# Fitting an antibody to a sterol carrier protein

How do you cover a greasy patch without stranding the charges around it? This largely helical site, on a sterol carrier protein from Roseobacteraceae, mixes nonpolar side chains with acidic and basic ones. Burying the former is generally rewarded, while burying the latter without a partner is costly. All structures and binding outcomes here are computed, not measured.

Target sequence: MTKPTLEEMTAEMRKRVGEDSGFGHTVKFNFGDDGVIFIDAKNVPHVVSNEDNDAETIVNIKFGDFCKISDGSKDPTEAFMAGRMTIDGNVDAGWKLGSIIGPDRA

Starting antibody Fv: VH: EVQLLESGGRLVQPGGSLTLSCAASGFTFSSYVMSWLRQAPGKGLEWVSGIFRNEGTTYYAASVKGRFTISRDNSKNTLYLQMNSLTADDTAVYYCAKLRRTSFFQYSFDYWGQGTLVTVSS VL: DIQMTQSPSTLSASVGDRVNITCRASQSIVLALAWYQQKPGKAPKFLMYKVSNLHTGVPSRFSGSGSGTEFTLTISSLQPDDFATYYCQHSVLLSITFGQGTKVEIK

Numbering runs sequentially along each chain. Antibody residues are marked VH or VL, and unmarked residues belong to the target. Each design is compared with the parent sequence, the best one so far.

## 1. What does VH tyrosine 59 to aspartate do?

Result: The mutation is predicted to strengthen binding and is kept. Both side chains touch target Met81. Elsewhere, VL Leu93 reaches Thr77 and a close approach between like charges, VH Glu55 and target Glu78, disappears. The contacts at VH 59 itself don't explain the gain.

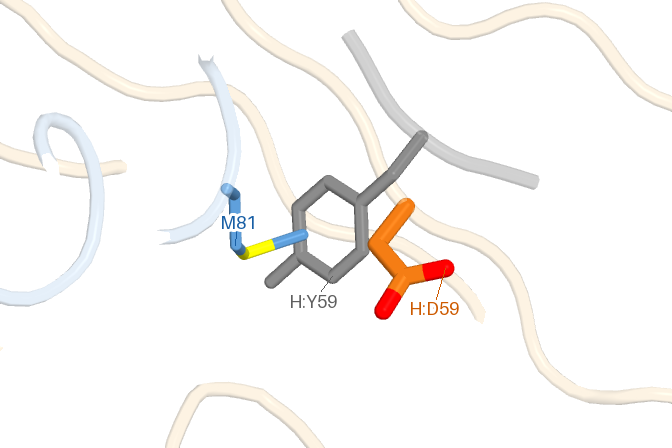
VH tyrosine 59 to aspartate beside Met81, with the old side chain gray, the new one orange and target residues blue. These views use one predicted model apiece and draw its polar contacts as dashes; the text goes by what most predictions agree on, which may be fewer bonds.

## 2. What about VH phenylalanine 104 to tryptophan with VL lysine 50 to phenylalanine?

Result: Predicted affinity rises, and both mutations carry forward. VH Trp104 retains Ile69, Pro76, Leu97 and Ile101, trading contact with Met85 and Gly98 for Phe29 and Phe66. The larger ring plausibly fills this hydrophobic pocket better. VL Phe50 lies across Gly98, Ser99, Gly102 and Pro103, where lysine had no steady partner. The antibody also shifts, and VH Arg53 pairs with Glu78, so the credit can't be divided.

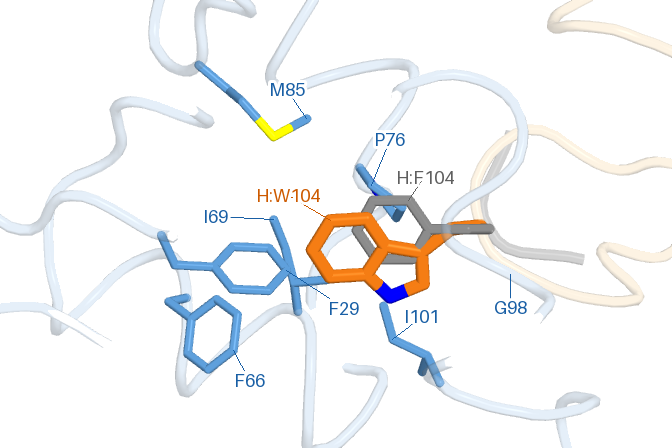
VH phenylalanine 104 to tryptophan among target Phe29, Phe66, Ile69, Pro76 and Ile101.

## 3. How do VH tryptophan 104 to methionine, VL valine 30 to histidine and VL leucine 93 to threonine fare?

Result: Predicted binding is far weaker, with no reliable placement of the antibody. Losing the pocket-filling ring is one suspect, but polar groups also replace VL Val30, beside Lys96 and Ser99, and VL Leu93, beside Thr77 and Trp95.

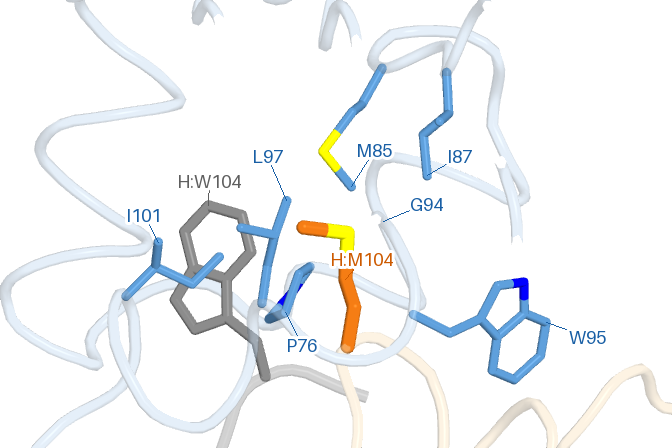
VH tryptophan 104 to methionine near target Pro76, Leu97 and Ile101.

## 4. What follows from VH arginine 53 to lysine, VH phenylalanine 105 to tyrosine and VL serine 28 to threonine?

Result: This is expected to be a much weaker binder, and its position on the target is uncertain. In the parent sequence, VH Arg53 pairs with Glu78, VL Ser28 hydrogen-bonds through its backbone to Lys96, and VH Phe105 nestles among Pro76, Thr77, Met85, Ile87 and Trp95. A hydroxyl may be unwelcome in that mostly greasy spot, though no mutation is isolated.

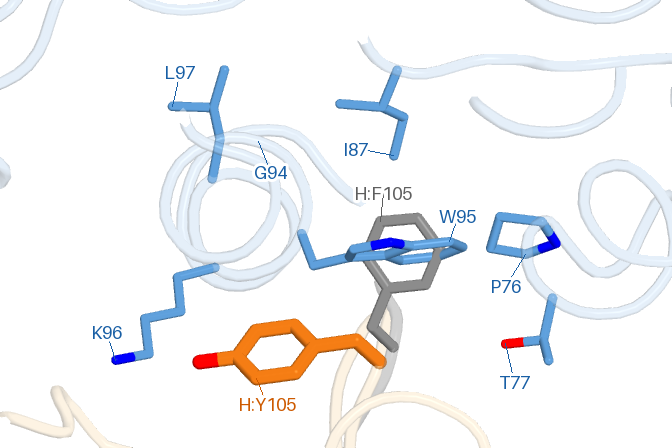
VH phenylalanine 105 to tyrosine near target Pro76, Thr77, Ile87 and Trp95.

## 5. What does VH threonine 57 to tryptophan change?

Result: The mutation is computed to be favorable and joins the parent sequence. Both residues contact Met81, but the broad ring probably covers more of that flexible, nonpolar side chain.

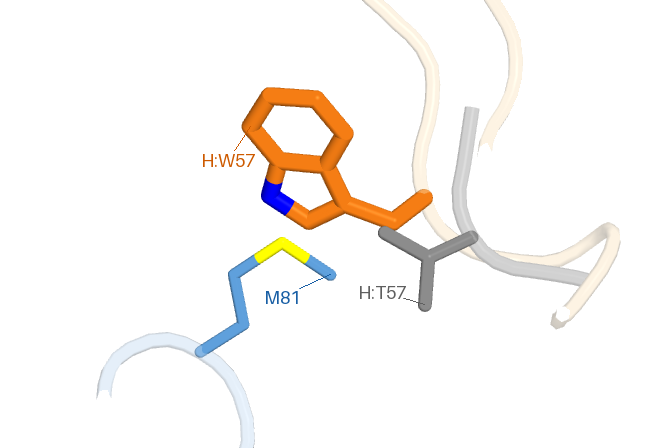
VH threonine 57 to tryptophan beside target Met81.

## 6. What about VH arginine 100 to threonine, VH tyrosine 107 to phenylalanine and VL isoleucine 29 to leucine?

Result: Predicted affinity falls sharply. Without its hydroxyl, VH 107 loses its hydrogen bonds to Asp75 and Thr77 and only grazes the latter. VH 100 leaves Ala106, and VL 29 loses a faint contact with Ser99. The antibody shifts, breaking the salt bridge from VH Arg53 to Glu78. The missing hydroxyl is a plausible cause, but unproven.

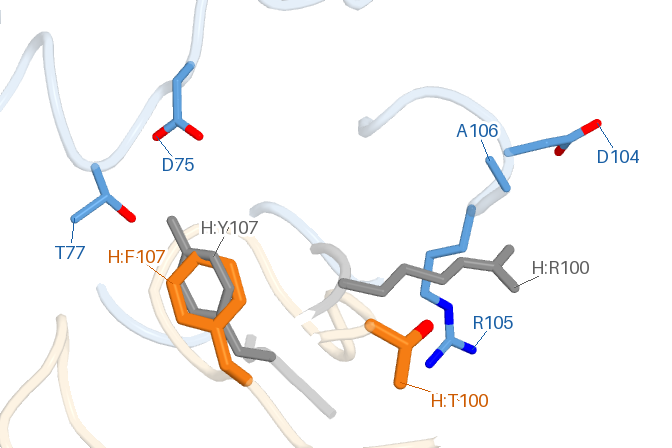
VH tyrosine 107 to phenylalanine and VH arginine 100 to threonine, with target Asp75, Thr77 and Ala106.

## 7. How does VH tyrosine 107 to glutamate fare?

Result: This mutation alone is predicted to weaken binding greatly, leaving no trustworthy arrangement of the complex. Tyrosine offers a ring to Thr77 and a hydrogen-bond donor to Asp75. Glutamate supplies neither, and would probably repel that aspartate.

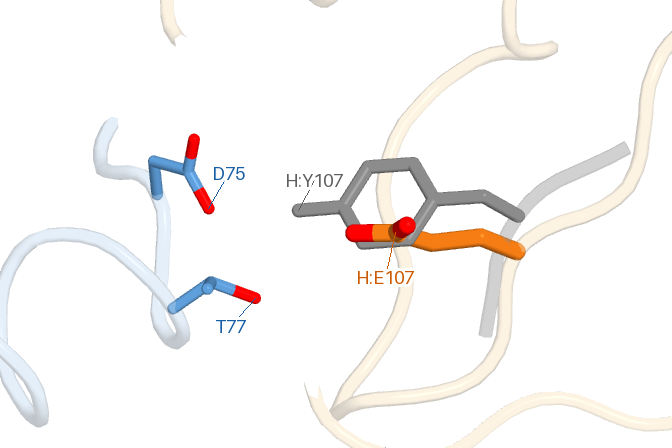
VH tyrosine 107 to glutamate beside target Asp75 and Thr77.

## 8. What do VL serine 28 to glutamate and VL tyrosine 49 to glutamine do?

Result: The pair is computed to be strongly unfavorable. VL 28 loses its backbone hydrogen bond to Lys96, and framework position VL 49 no longer brushes Pro103, Asp104 and Ala106. VH Ser103 also loses its hydrogen bond to Gly98. These modest contacts don't fully explain so large a drop.

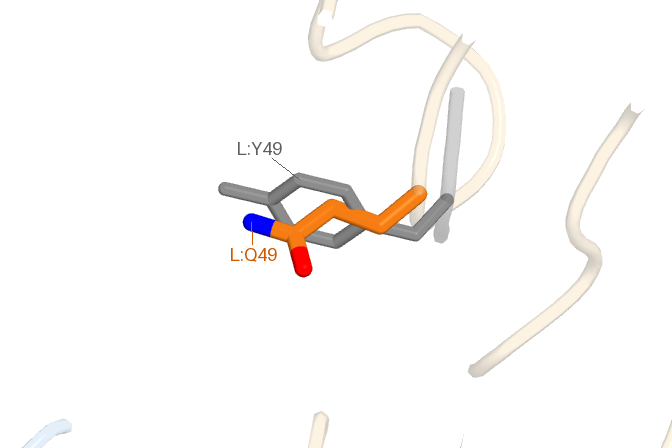
VL tyrosine 49 to glutamine, with the old antibody overlaid on the new pose and no target residue close enough to draw.

## 9. What happens with VH arginine 100 to leucine?

Result: Predicted binding is about the same, and the parent sequence stays. Leucine gives up the contact with Ala106, which appears dispensable. That points suspicion in design 6 toward the other mutations, though threonine need not behave like leucine.

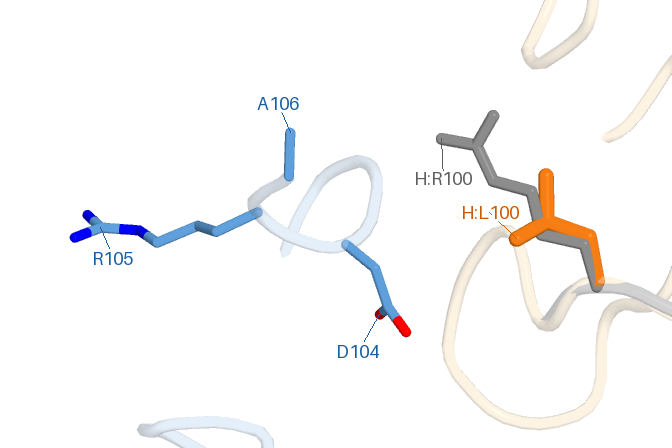
VH arginine 100 to leucine near target Asp104, Arg105 and Ala106.

## 10. What about VH tryptophan 57 to phenylalanine, VH tyrosine 107 to lysine and VL phenylalanine 50 to threonine?

Result: Predicted affinity drops steeply, and the antibody cannot be placed with confidence. The mutations shrink the ring over Met81, remove the tyrosine at Asp75 and Thr77, and take away the ring spanning Gly98 to Pro103. Lysine could in principle pair with Asp75, but it doesn't rescue this combination.

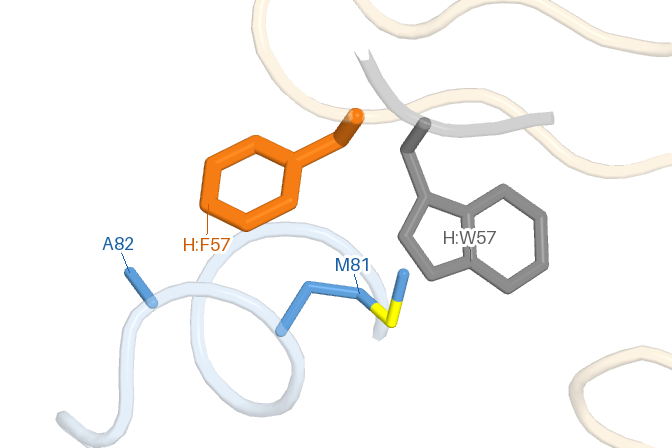
VH tryptophan 57 to phenylalanine beside target Met81 and Ala82.

## 11. How do VL leucine 31 to asparagine, VL valine 92 to glutamate and VL leucine 93 to glycine fare?

Result: This design is expected to be a stronger binder and becomes the parent sequence. VL Glu92 keeps valine's contact with Trp95 and adds a salt bridge to Lys96, an appealing but unisolated explanation. VL Gly93 only skims Thr77 and Trp95, and VL 31 loses its backbone hydrogen bond to Ser99. Meanwhile, VH Arg101 exchanges Asp75 for the backbones of Ile69 and Lys74, and VH Trp104 gains a backbone hydrogen bond with Gly98.

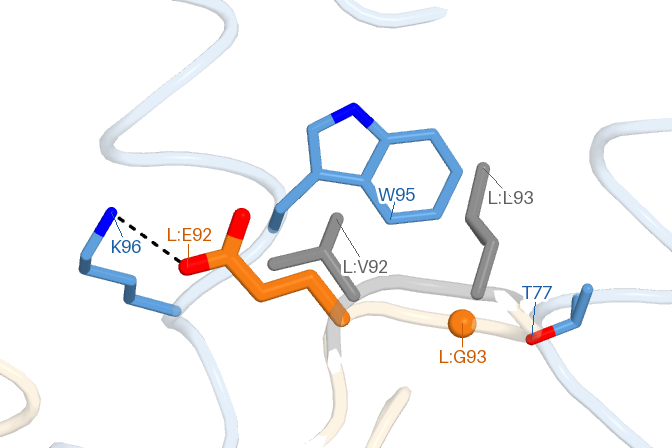
VL leucine 93 to glycine and VL valine 92 to glutamate, with target Thr77, Trp95 and Lys96.

## 12. What does VL glutamate 92 to tyrosine do?

Result: Predicted binding is much weaker, with no dependable binding geometry. Tyrosine cannot form the salt bridge to Lys96. Since the earlier valine was accommodated without one, the ring's bulk beside Trp95 may also be to blame.

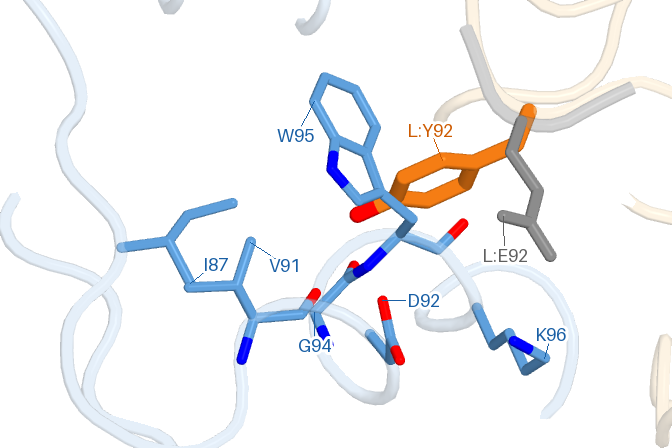
VL glutamate 92 to tyrosine, overlaid on the earlier pose near target Trp95 and Lys96.

## 13. What comes of VL histidine 55 to tyrosine?

Result: Predicted affinity is essentially unchanged, and the mutation is not kept. Neither side chain makes steady contact with the target.

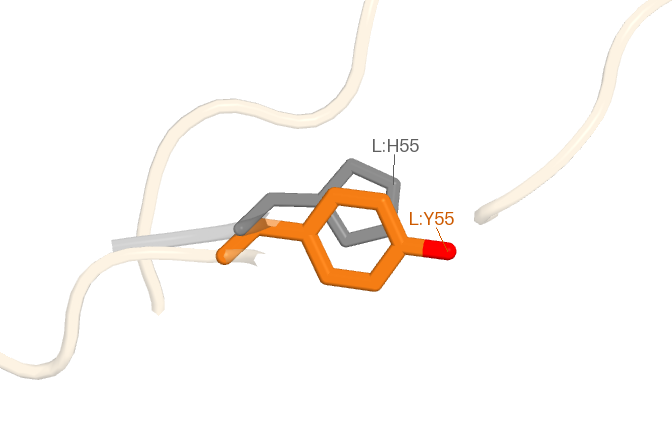
VL histidine 55 to tyrosine, with no target residue close enough to draw.

## 14. What about VH phenylalanine 105 to threonine?

Result: The mutation is computed to be highly unfavorable, and the complex has no convincing structure. Small, polar threonine probably cannot replace the ring against Pro76, Thr77, Met85, Ile87 and Trp95. This time the loss traces to VH 105 alone.

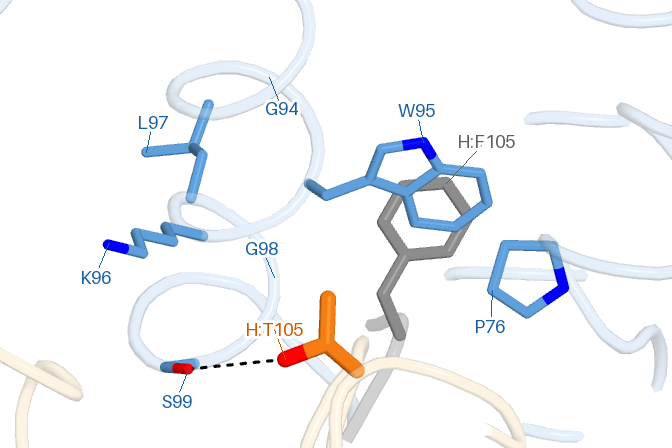
VH phenylalanine 105 to threonine near target Pro76, Trp95 and Leu97.

## 15. What do VH aspartate 59 to tyrosine, VL valine 30 to leucine and VL isoleucine 96 to leucine do?

Result: Together they are predicted to strengthen binding, and all carry forward. VL Leu30 keeps Ser99 and trades Gly22 for Phe23 and Lys96, perhaps thanks to its longer reach. VL Asn31 gains a backbone hydrogen bond to Ser99. Neither VH 59 nor VL 96 steadily touches the target before or after, making VL 30 the likeliest contributor, though that is an inference.

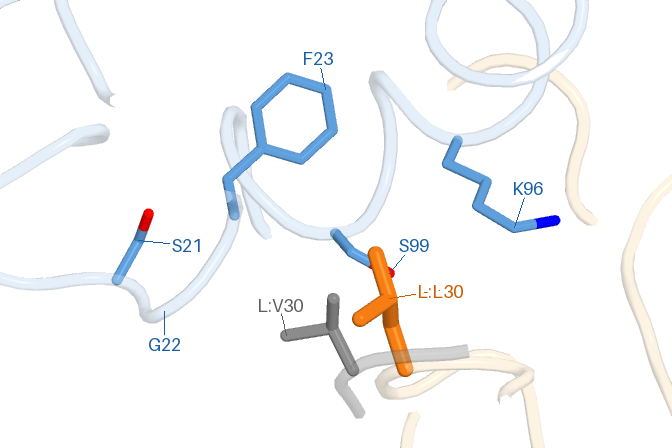
VL valine 30 to leucine near target Gly22, Phe23, Lys96 and Ser99.

## 16. How do VH tyrosine 59 to serine, VL isoleucine 29 to proline and VL phenylalanine 50 to tyrosine fare?

Result: Predicted affinity falls. VL Tyr50 hydrogen-bonds to the backbones of Gly98, Ser99 and Gly102, but its ring now rests only on Gly102 and Pro103, and VH Trp104 loses its bond to Gly98. VH 59 stays out of contact, and VL 29 still grazes Ser99, although proline could distort its loop. New hydrogen bonds don't guarantee a net gain.

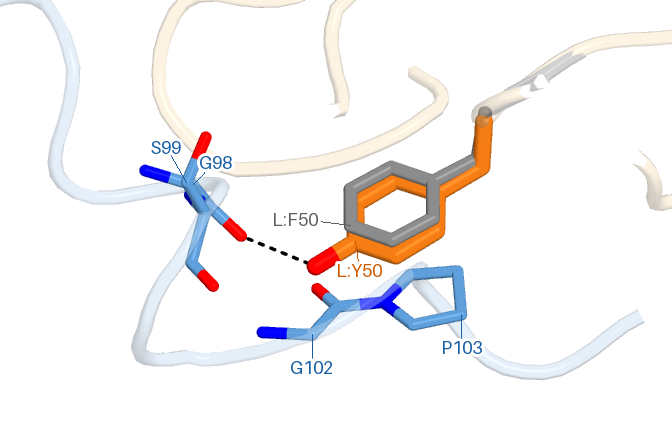
VL phenylalanine 50 to tyrosine beside target Gly98, Ser99, Gly102 and Pro103.

## 17. What about VH tryptophan 57 to arginine, VH threonine 102 to asparagine and VH phenylalanine 105 to tyrosine?

Result: This is expected to be a far weaker binder, with no reliable docking position. The mutations put a charge where a ring covered Met81 and alter a residue whose backbone bonds to Asp104. VH Tyr105 recurs from design 4, reinforcing doubts about its hydroxyl without isolating it.

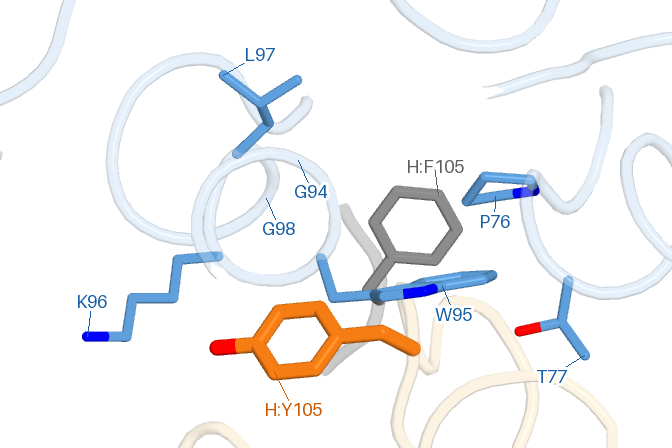
VH phenylalanine 105 to tyrosine near target Pro76, Thr77 and Trp95.

## What this target wants

Design 15 is the best overall, with a confidently modelled interface and predicted binding far stronger than at the start. It carries VH Trp57 and Trp104, plus VL Leu30, Asn31, Phe50, Glu92, Gly93 and Leu96.

Final sequence: VH: EVQLLESGGRLVQPGGSLTLSCAASGFTFSSYVMSWLRQAPGKGLEWVSGIFRNEGWTYYAASVKGRFTISRDNSKNTLYLQMNSLTADDTAVYYCAKLRRTSWFQYSFDYWGQGTLVTVSS VL: DIQMTQSPSTLSASVGDRVNITCRASQSILNALAWYQQKPGKAPKFLMYFVSNLHTGVPSRFSGSGSGTEFTLTISSLQPDDFATYYCQHSEGLSLTFGQGTKVEIK

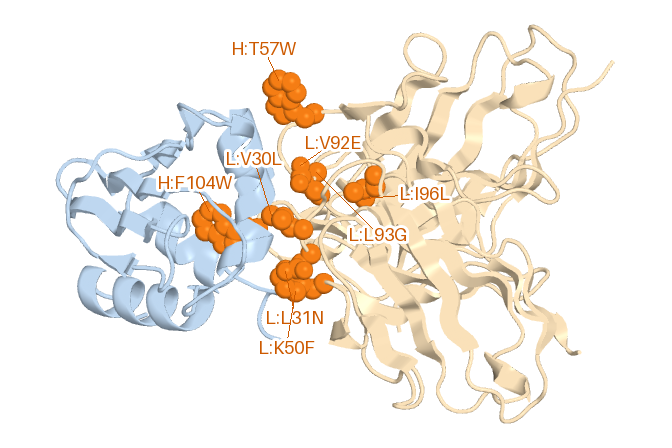
The final complex, with the target pale blue, the antibody pale orange and side chains that differ from the start as orange spheres.

The predictions favor an aromatic core from the third VH loop: tryptophan at VH 104 in the pocket lined by Phe29, Phe66, Ile69 and Leu97, phenylalanine at VH 105 against Ile87 and Trp95, and tyrosine at VH 107 bonding to Asp75 and Thr77. Around it, they favor nonpolar cover from VH Trp57 over Met81, VL Phe50 along Gly98 to Pro103, and VL Leu30 beside Phe23. At the rim, charges are matched: VL Glu92 with Lys96, VH Arg53 with Glu78, and VH Arg101 with Asp104.

Single mutations give the firmest support for VH 57, 105 and 107 and VL 92, while the other preferences rest on combinations or contacts. The predictions argue against shrinking the core rings, placing an acid beside Asp75, or putting a bulky ring at VL 92. More tentatively, they disfavor adding hydroxyls to VH Phe105 or VL Phe50.